Mutating a nanobody against a Fretibacterium translational repressor

The starting design was a nanobody (VHH) of 125 residues, modelled against the cytotoxic translational repressor of a Fretibacterium toxin-antitoxin stability system. All structures and binding outcomes here were computed, and none was measured.

Target sequence: MMWTVTVMPTAEKQLARIPNPDKGRILAAIVALEDGIEGRDVRPLAGGRDYRLRVGKWRVLMDVDDENLAIYINRVGPRGDVYK

Starting design: EVQLQASGGGFVQPGGSLRLSCAASGYNIAIYAMGWFRQAPGKEREFVSAIGRFSGGKTYYADSVKGRFTISRDNSKNTVYLQMNSLRAEDTATYYCAPAEFSENLRSESGYDYWGQGTQVTVSS

Modelled complex:
């Protein structure tokens, strides 16, 4: 089952500022979401379709739309900062 | 070690169609934006189309090809396609594909990291 994964503008800017190799690890984890979230280090956040993907010390906040098989990557940042 | 292979070019009559492919080996193109540019003899390389990273990447087109060309990606095949319909003589050129890790302007050739060999498209009656 193929999911449409889209990185939103805020997350694109945040990703651009992350140095390799962490940026590469985050990008690889995001591309893996094209196969869905099952079996990945993903947890629901309070309220609705919001989830977070963990990649080492980094967190990826995303909107998961099961009806349309779409995942929107909204924010990327360190664990302590990404929810702000 | 990174290789990009543009293919699918050929000879076609005006109004015909071709599908170009840009396949990568040695890296996963899903994490890159990908662009198509073309160059006719004696002219500068010009933007044709681009697609953002991942399966939901945003598409971009030059005005001269909008409505006739469609860019797409198939990450399971590590390939980007350019479907060219309603071809015109003015589309005759060598077509090149290139990846961009991060670019402020996917319409500019300076936003792309590498350029592979091109594939020739010739539109002639």
């Amino acid at each position: 089952m193929m999911w449409t994964v889209t990185v939103m503008p805020t997350a694109e800017k945040q990703l651009a500022r992350i140095p390799n190799p962490d940026k590469g690890r985050i990008l690889a984890a995001i591309v893996a979401l094209e196969d869905g979230i099952e079996g990945r280090d993903v947890r629901p956040l309070a309220g609705g379709r919001d989830y977070r993907l963990r990649v080492g010390k980094w967190r990826v906040l995303m909107d998961v739309d099961d009806e349309n098989l779409a995942i929107y990557i909204n924010r990327v940042g360190p664990r302590g900062d990404v929810y702000k | 070690e990174v290789q990009l292979q543009a293919s699918g070019g050929g000879f076609v009559q005006p109004g015909g169609s071709l599908r170009l492919s840009c396949a990568a080996s040695g890296y996963n193109i899903a994490i890159y934006a990908m662009g198509w540019f073309r160059q006719a003899p004696g002219k500068e390389r010009e933007f044709v189309s681009a697609i953002g990273r991942f399966s939901g990447g945003k598409t971009y087109y030059a005005d001269s090809v909008k409505g006739r060309f469609t860019i797409s990606r198939d990450n399971s095949k590590n390939t980007v396609y350019l479907q060219m319909n309603s071809l015109r003589a003015e589309d005759t050129a060598t077509y090149y594909c290139a990846p961009a890790e991060f670019s402020e302007n996917l319409r500019s050739e300076s936003g792309y990291d590498y350029w592979g060999q091109g594939t020739q498209v010739t539109v002639s009656s």

Numbering is sequential along each chain and follows no antibody scheme. In CDR2, F54 lay against target strand residues V5 and V7 and helix residues L27, I30 and V31. Beside it, R53 formed a salt bridge with target E12, while S55 and G56 hydrogen-bonded to the target's first strand. Binder S55 and framework N75 also bonded to target E34. CDR1 rested A30 and I31 on the helix around target V31, and F102 of CDR3 covered target L15, A16 and K23. Each step mutated the current lead, initially this design, and was compared with it.

Step 1 was G56→F/E101→Q. The backbone of G56 had hydrogen-bonded to target V5 and T6, while E101 in CDR3 only grazed target N20 and K23. The pair was best read as a downgrade to predicted binding. No reliable pose emerged. A rigid ring may have fitted poorly so close to the strand, but the two mutations could not be separated.

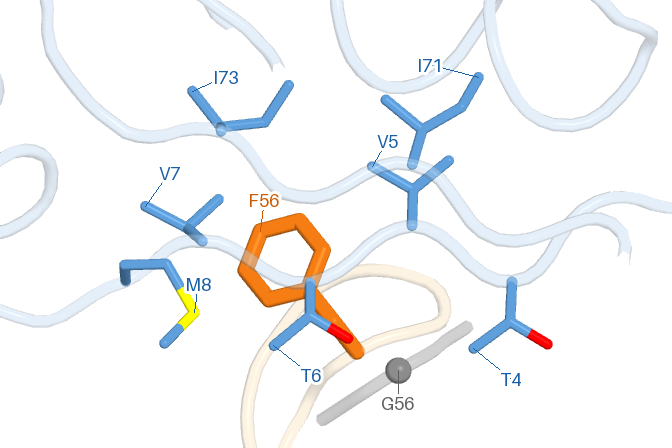
G56→F near target V5, T6 and V7, with the old side chain gray, the new one orange and target residues blue. Only one of the repeated predictions is pictured each time, with dashes for its possible hydrogen bonds; the text follows the consensus of the predictions, so the two can differ.

Step 2 was S55→T alone. The serine had hydrogen-bonded to the backbone of target W3 and V5 and to target E34. The variant was predicted to bind less strongly, and it could not be placed with confidence. Threonine keeps the hydroxyl but adds a methyl, which this particular arrangement against the strand may not have accommodated.

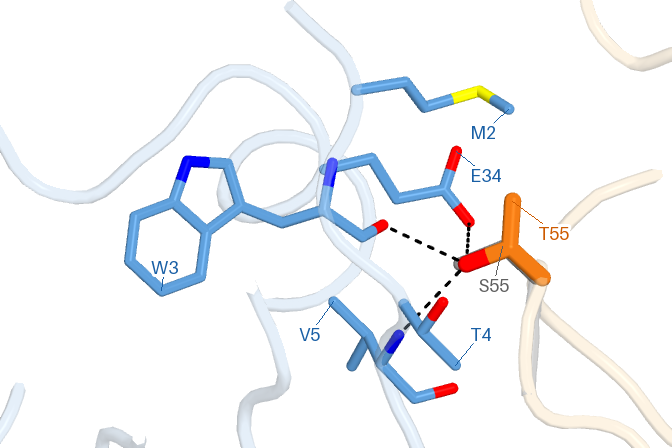
S55→T with target W3, V5 and E34.

Step 3 was F54→V/S55→M, replacing the ring on the target's hydrophobic patch and the hydroxyl beside target E34. The complex was predicted to be looser than with the current lead, and its pose was uncertain. Valine covers less surface than phenylalanine, and methionine cannot donate a side-chain hydrogen bond, so either could have been responsible.

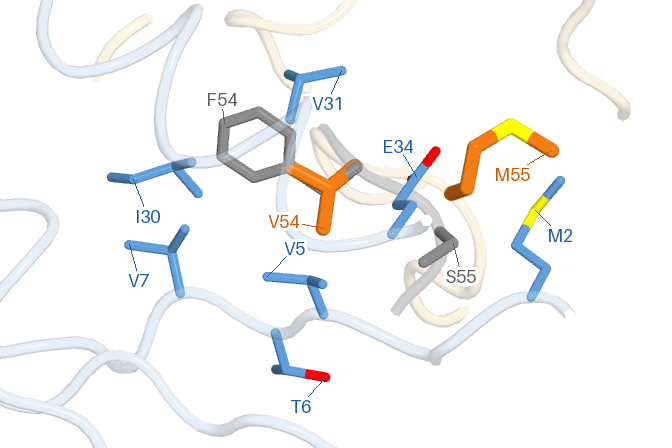
F54→V/S55→M among target V5, V7, I30, V31 and E34.

Step 4 was F54→I/G56→V. The ring had spanned the target's strand and helix, and the glycine had bonded to target V5 and T6. Set against the current lead, the variant came out weaker in the prediction, with no dependable pose. Isoleucine may lack the ring's reach, and branched valine may have strained the turn. The starting design remained the lead.

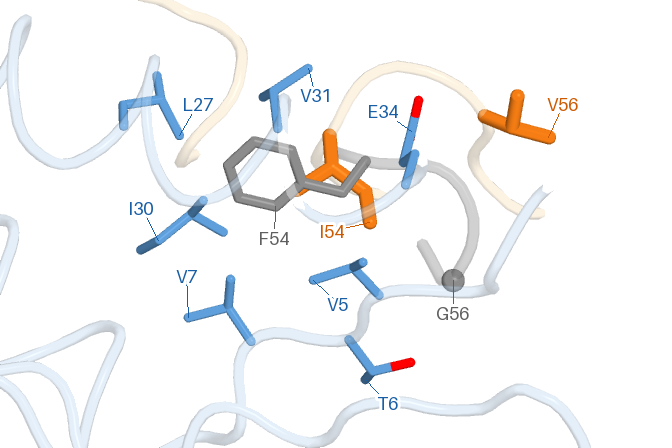
F54→I/G56→V near target V5, T6, V7 and L27.

Step 5 was A33→H, at a CDR1 position that had no lasting contact with the target. After this mutation, the binder was predicted to bind far more tightly, and it became the current lead. H33 hydrogen-bonded to target E12 and the pose shifted. Binder F102 now lay on target E12 and K13, and the backbone of S103 gained a bond to E12. In exchange, F54 left target L27 and S55 gave up its bonds to the strand. Histidine could reach the carboxylate where alanine could not, and the cluster of polar partners around E12 apparently outweighed the losses.

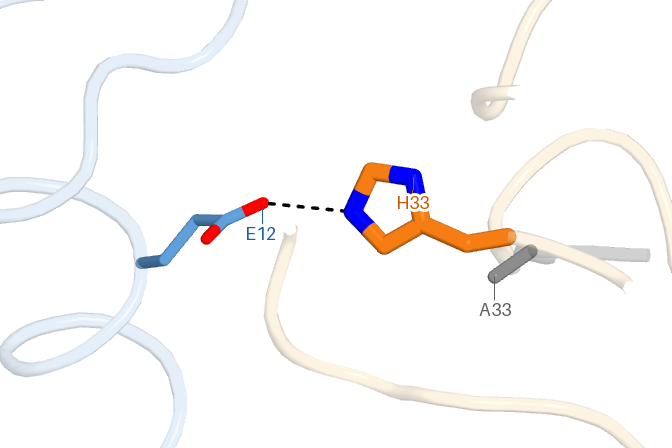
A33→H beside target E12.

Step 6 was E104→M, in CDR3, where the glutamate had rested on target P9. With this mutation, predicted affinity fell sharply and no convincing pose remained. The proline contact alone did not explain this, since methionine can also pack there. The negative charge may have mattered, perhaps because target K13 was nearby.

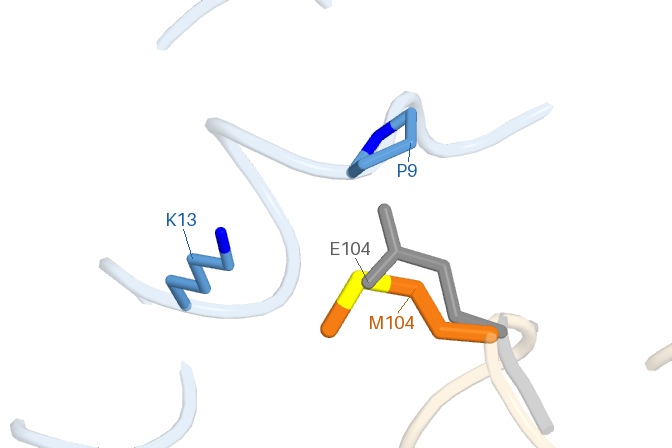
E104→M near target P9 and K13.

Step 7 was R53→W/G56→P. The arginine had paired with target E12, and in the shifted pose the glycine only brushed target T4 and E34. This amounted to a large downgrade in modelled binding, with no settled pose. Tryptophan cannot form the salt bridge, and proline restricts the backbone and removes its amide hydrogen. Either might have disrupted CDR2.

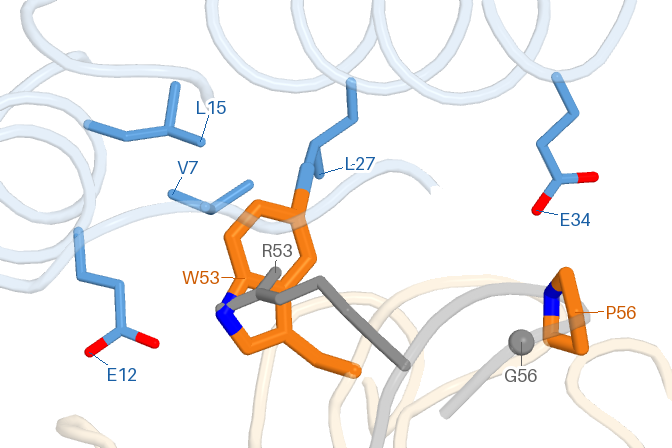
R53→W/G56→P near target V7, E12, L27 and E34.

Step 8 was S55→T/F102→L. S55 had bonded to target E34, and F102 had covered target E12, K13 and A16. The variant was expected to bind less strongly than the current lead. T55 kept the E34 bonds and reached target M2, but L102 touched only A16. Although R53 gained contact with target L27, both H33 and S103 lost their bonds to E12. The losses clustered near position 102, suggesting that the ring had helped hold that region in place.

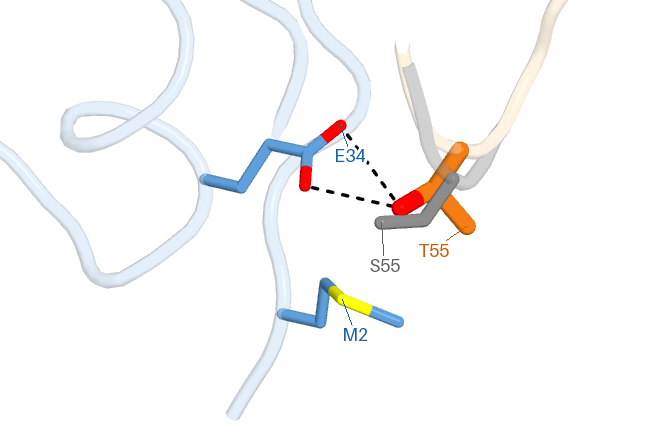
S55→T with target M2 and E34.

Step 9 was E101→Q/F102→K. E101 had formed a salt bridge with target K23, next to the ring lying on the helix. The predicted complex was much looser than with the current lead. The pose moved, Q101 scarcely reached K23, K102 made no stable contact, and S103 let go of target E12. Trading an acid and an aromatic ring for an amide and a positive charge probably suited this lysine-bearing surface poorly.

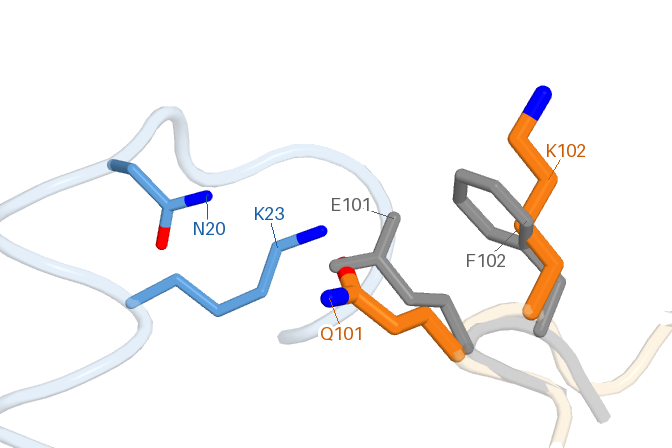
E101→Q/F102→K with target N20 and K23.

Step 10 was I29→L/N105→G, in CDR1 and CDR3, where neither residue had steadily touched the target. Variant and current lead were predicted to bind about equally. The new residues made no steady contact either, so these substitutions seemed tolerated without adding anything. The lead was unchanged.

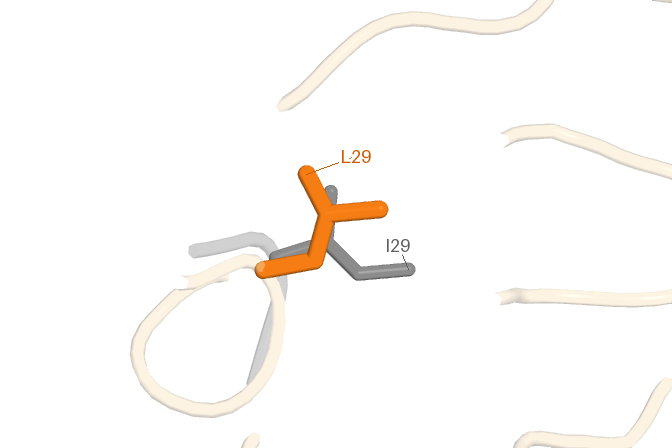
I29→L, with no target residue close enough to be drawn.

Step 11 was I31→N/R53→K. I31 had leaned on target L27, and R53 had paired with target E12. After these mutations, the binder was expected to bind far more loosely, and no reliable pose was found. Lysine keeps the charge but lacks arginine's reach and its forked hydrogen bonding, while asparagine offers little nonpolar surface to a leucine. Their separate effects remained unknown.

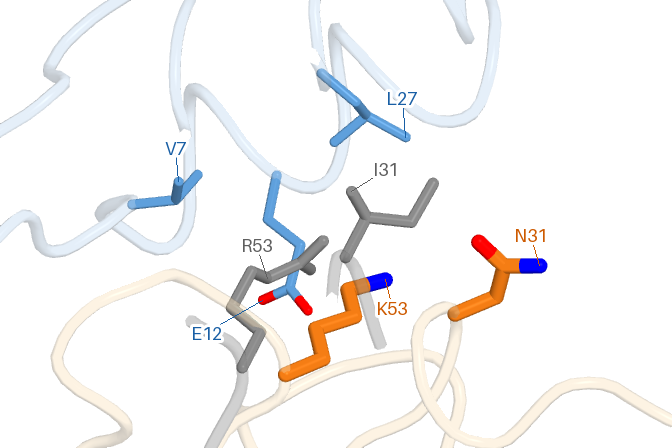
I31→N/R53→K near target V7, E12 and L27.

Step 12 was S55→T/S103→N. S55 had bonded to target E34, and S103 had held target E12 through both backbone and side chain. Modelled affinity dropped steeply. T55 bonded to the backbone of target W3 and V5, and R53 touched target L27, but N103 hardly met E12 and F102 came off E12 and K13. The longer amide probably could not reproduce serine's close double grip.

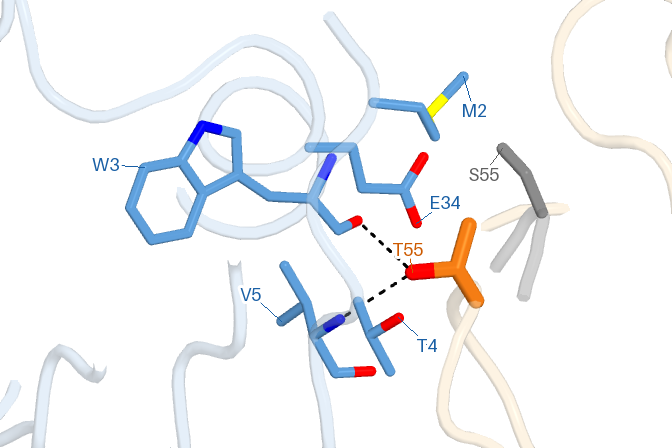
S55→T with target W3, V5 and E34.

Step 13 was S103→R alone, at the same serine bonded to target E12. It counted as a downgrade to predicted binding. R103 lay against target P9 and E12 without forming a salt bridge. As the pose shifted, H33 lost its E12 bond and F102 left target E12 and K13. Binder R53 and F54 touched target L27, but R53 also neared the like charge of target K23. A short hydroxyl seemed to serve here better than a long side chain of complementary charge.

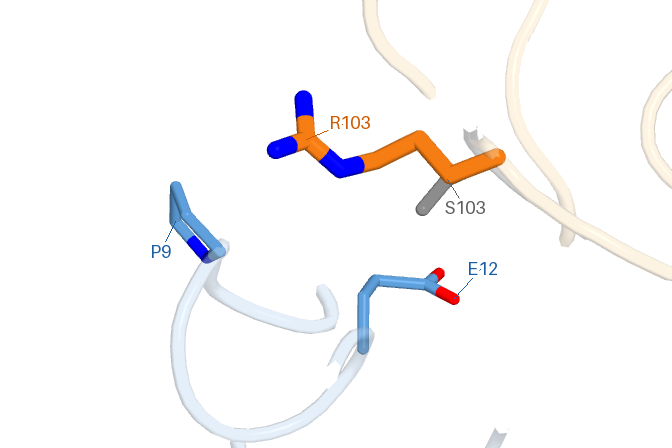
S103→R with target P9 and E12.

Step 14 was I31→T/S55→T. The isoleucine had touched target L27, and the serine had bonded to target E34. The variant was predicted to bind more strongly, and it became the current lead. T31 contacted both L27 and V31 of the target, T55 added target M2 while keeping the E34 bonds, and E101 settled on target A16. Threonine's methyl can supply packing alongside its hydroxyl. S55→T had fared worse in steps 2, 8 and 12, so any benefit apparently depended on context, here an intact E12 cluster and T31. Neither mutation could be credited alone.

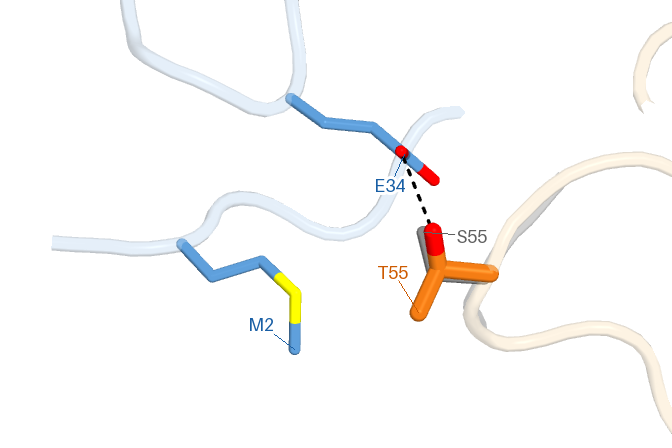
S55→T beside target M2 and E34.

Step 15 was F102→V/S103→D, replacing the ring on target E12, K13 and A16 and the serine bonded to E12. The modelled complex was looser than with the current lead. V102 reached only A16, and D103 put its negative charge beside E12. The shifted pose brought R53 and F54 onto target L27 and T55 to the W3 backbone, but pulled T31 off target V31 and E101 off A16. Repulsion and reduced coverage were both plausible causes.

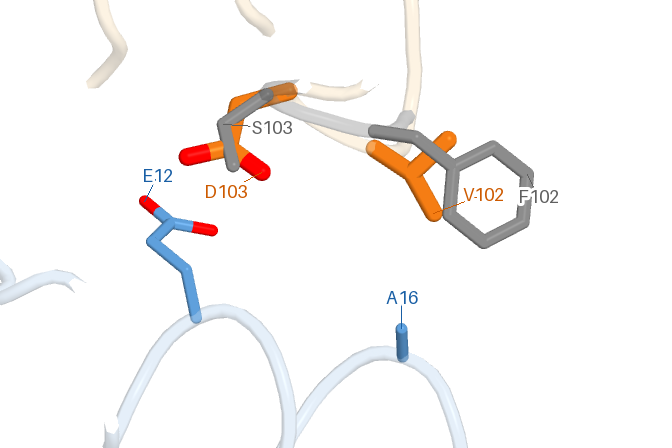
F102→V/S103→D with target E12 and A16.

Step 16 was G56→M/D113→K. G56 had only skimmed target E34, and D113 in CDR3 had no steady target contact. Against the current lead, the variant was predicted to bind more tightly, and it took over. M56 packed against target M2, while K113 made no steady contact. With position 56 no longer bonded to the strand, a flexible nonpolar side chain may have found room, though an indirect effect of the charge reversal could not be excluded.

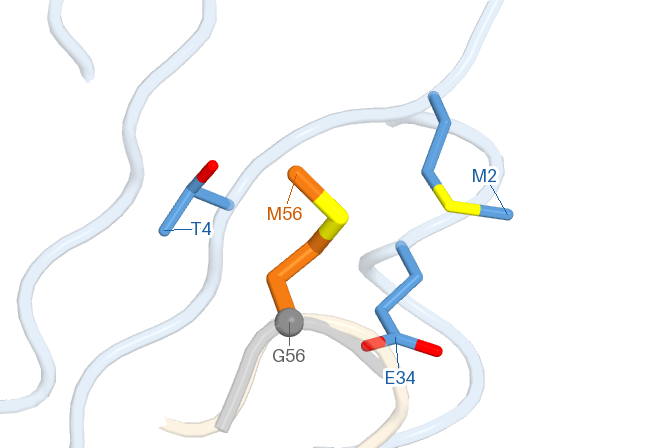
G56→M near target M2, T4 and E34.

Step 17 was T55→S/F102→L. T55 had touched target M2 and bonded to E34, and F102 had covered the helix at target E12, K13 and A16. After these mutations, predicted binding was far looser, with no trustworthy pose. Both removed nonpolar surface, which may have weakened two parts of the interface at once.

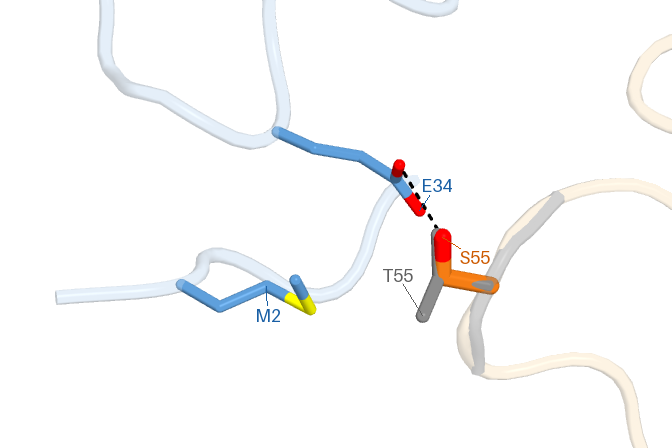
T55→S with target M2 and E34.

Step 18 was R53→I/F102→L, altering the salt bridge to target E12 and the ring packed against that same residue. Computed affinity fell a long way, and the binder could not be placed reliably. Isoleucine cannot pair with a carboxylate, and leucine had covered less of the helix in step 8, so E12 probably lost two partners.

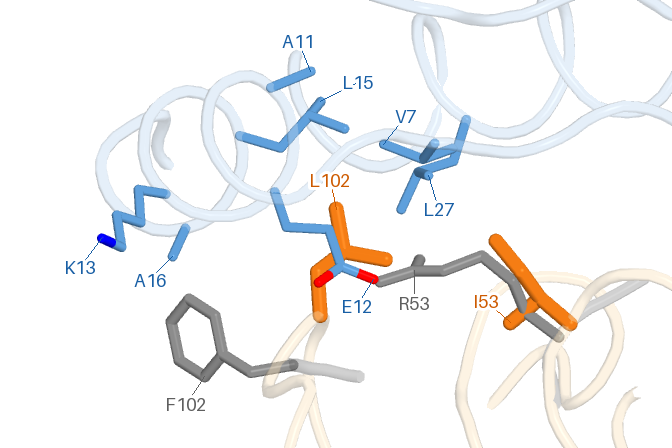
R53→I/F102→L near target E12, K13, A16 and L27.

Step 19 was T55→N/F102→G, again at the threonine against target M2 and E34 and the ring on the helix. This was a large downgrade to predicted binding, and it left no well-defined pose. Glycine removes the packing side chain entirely and asparagine lacks threonine's methyl, and either could have contributed.

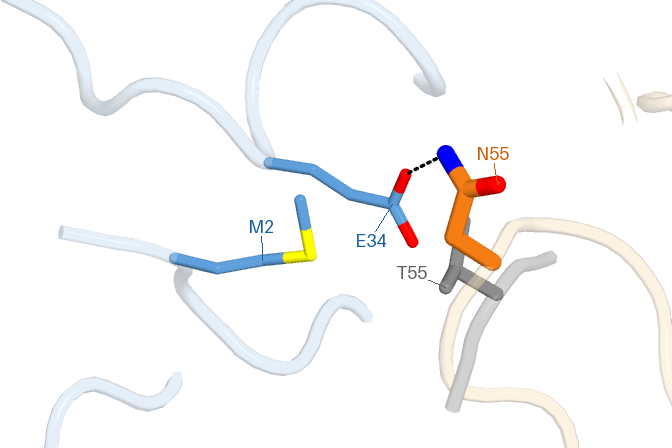
T55→N with target M2 and E34.

The best design overall came from step 16 and carried I31→T/A33→H/S55→T/G56→M/D113→K. It was predicted to bind far better than the start, with a confidently modelled interface.

Final design: EVQLQASGGGFVQPGGSLRLSCAASGYNIATYHMGWFRQAPGKEREFVSAIGRFTMGKTYYADSVKGRFTISRDNSKNTVYLQMNSLRAEDTATYYCAPAEFSENLRSESGYKYWGQGTQVTVSS

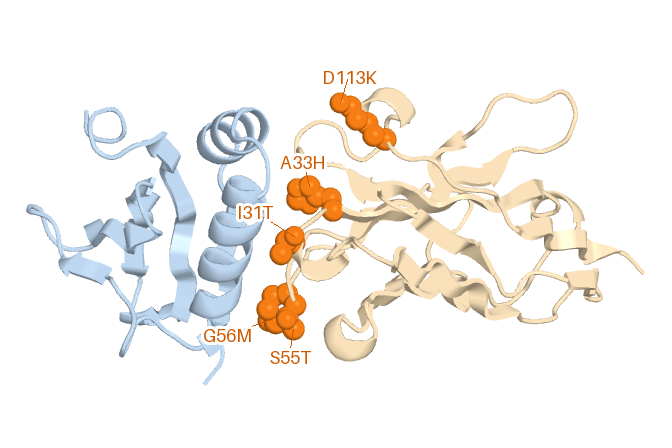
The final complex, with the target pale blue, the binder pale orange and side chains that differ from the start as orange spheres.

For this target, the predictions favored surrounding E12 with well-placed polar groups: histidine at binder position 33, arginine at 53 and a small serine at 103. H33 was the only gain traced to a single mutation. They also favored phenylalanine at 54, on target V5, V7, I30 and V31, and at 102, on target E12, K13 and A16. Every variant lacking either ring or R53 fared worse, although each carried a second mutation.

Around that core, the predictions favored glutamates at binder 101, paired with target K23, and at 104, on target P9. Position 55 suited a small hydroxyl for target E34, with threonine helping only in combination. T31 and Y32 covered target L27, and methionine at 56 joined T55 on target M2. The changes to avoid were shrinking the rings, replacing the arginine, putting larger or acidic residues at 103, and removing the acids from that CDR3 stretch. New contacts elsewhere did not make up for a loosened predicted hold on E12.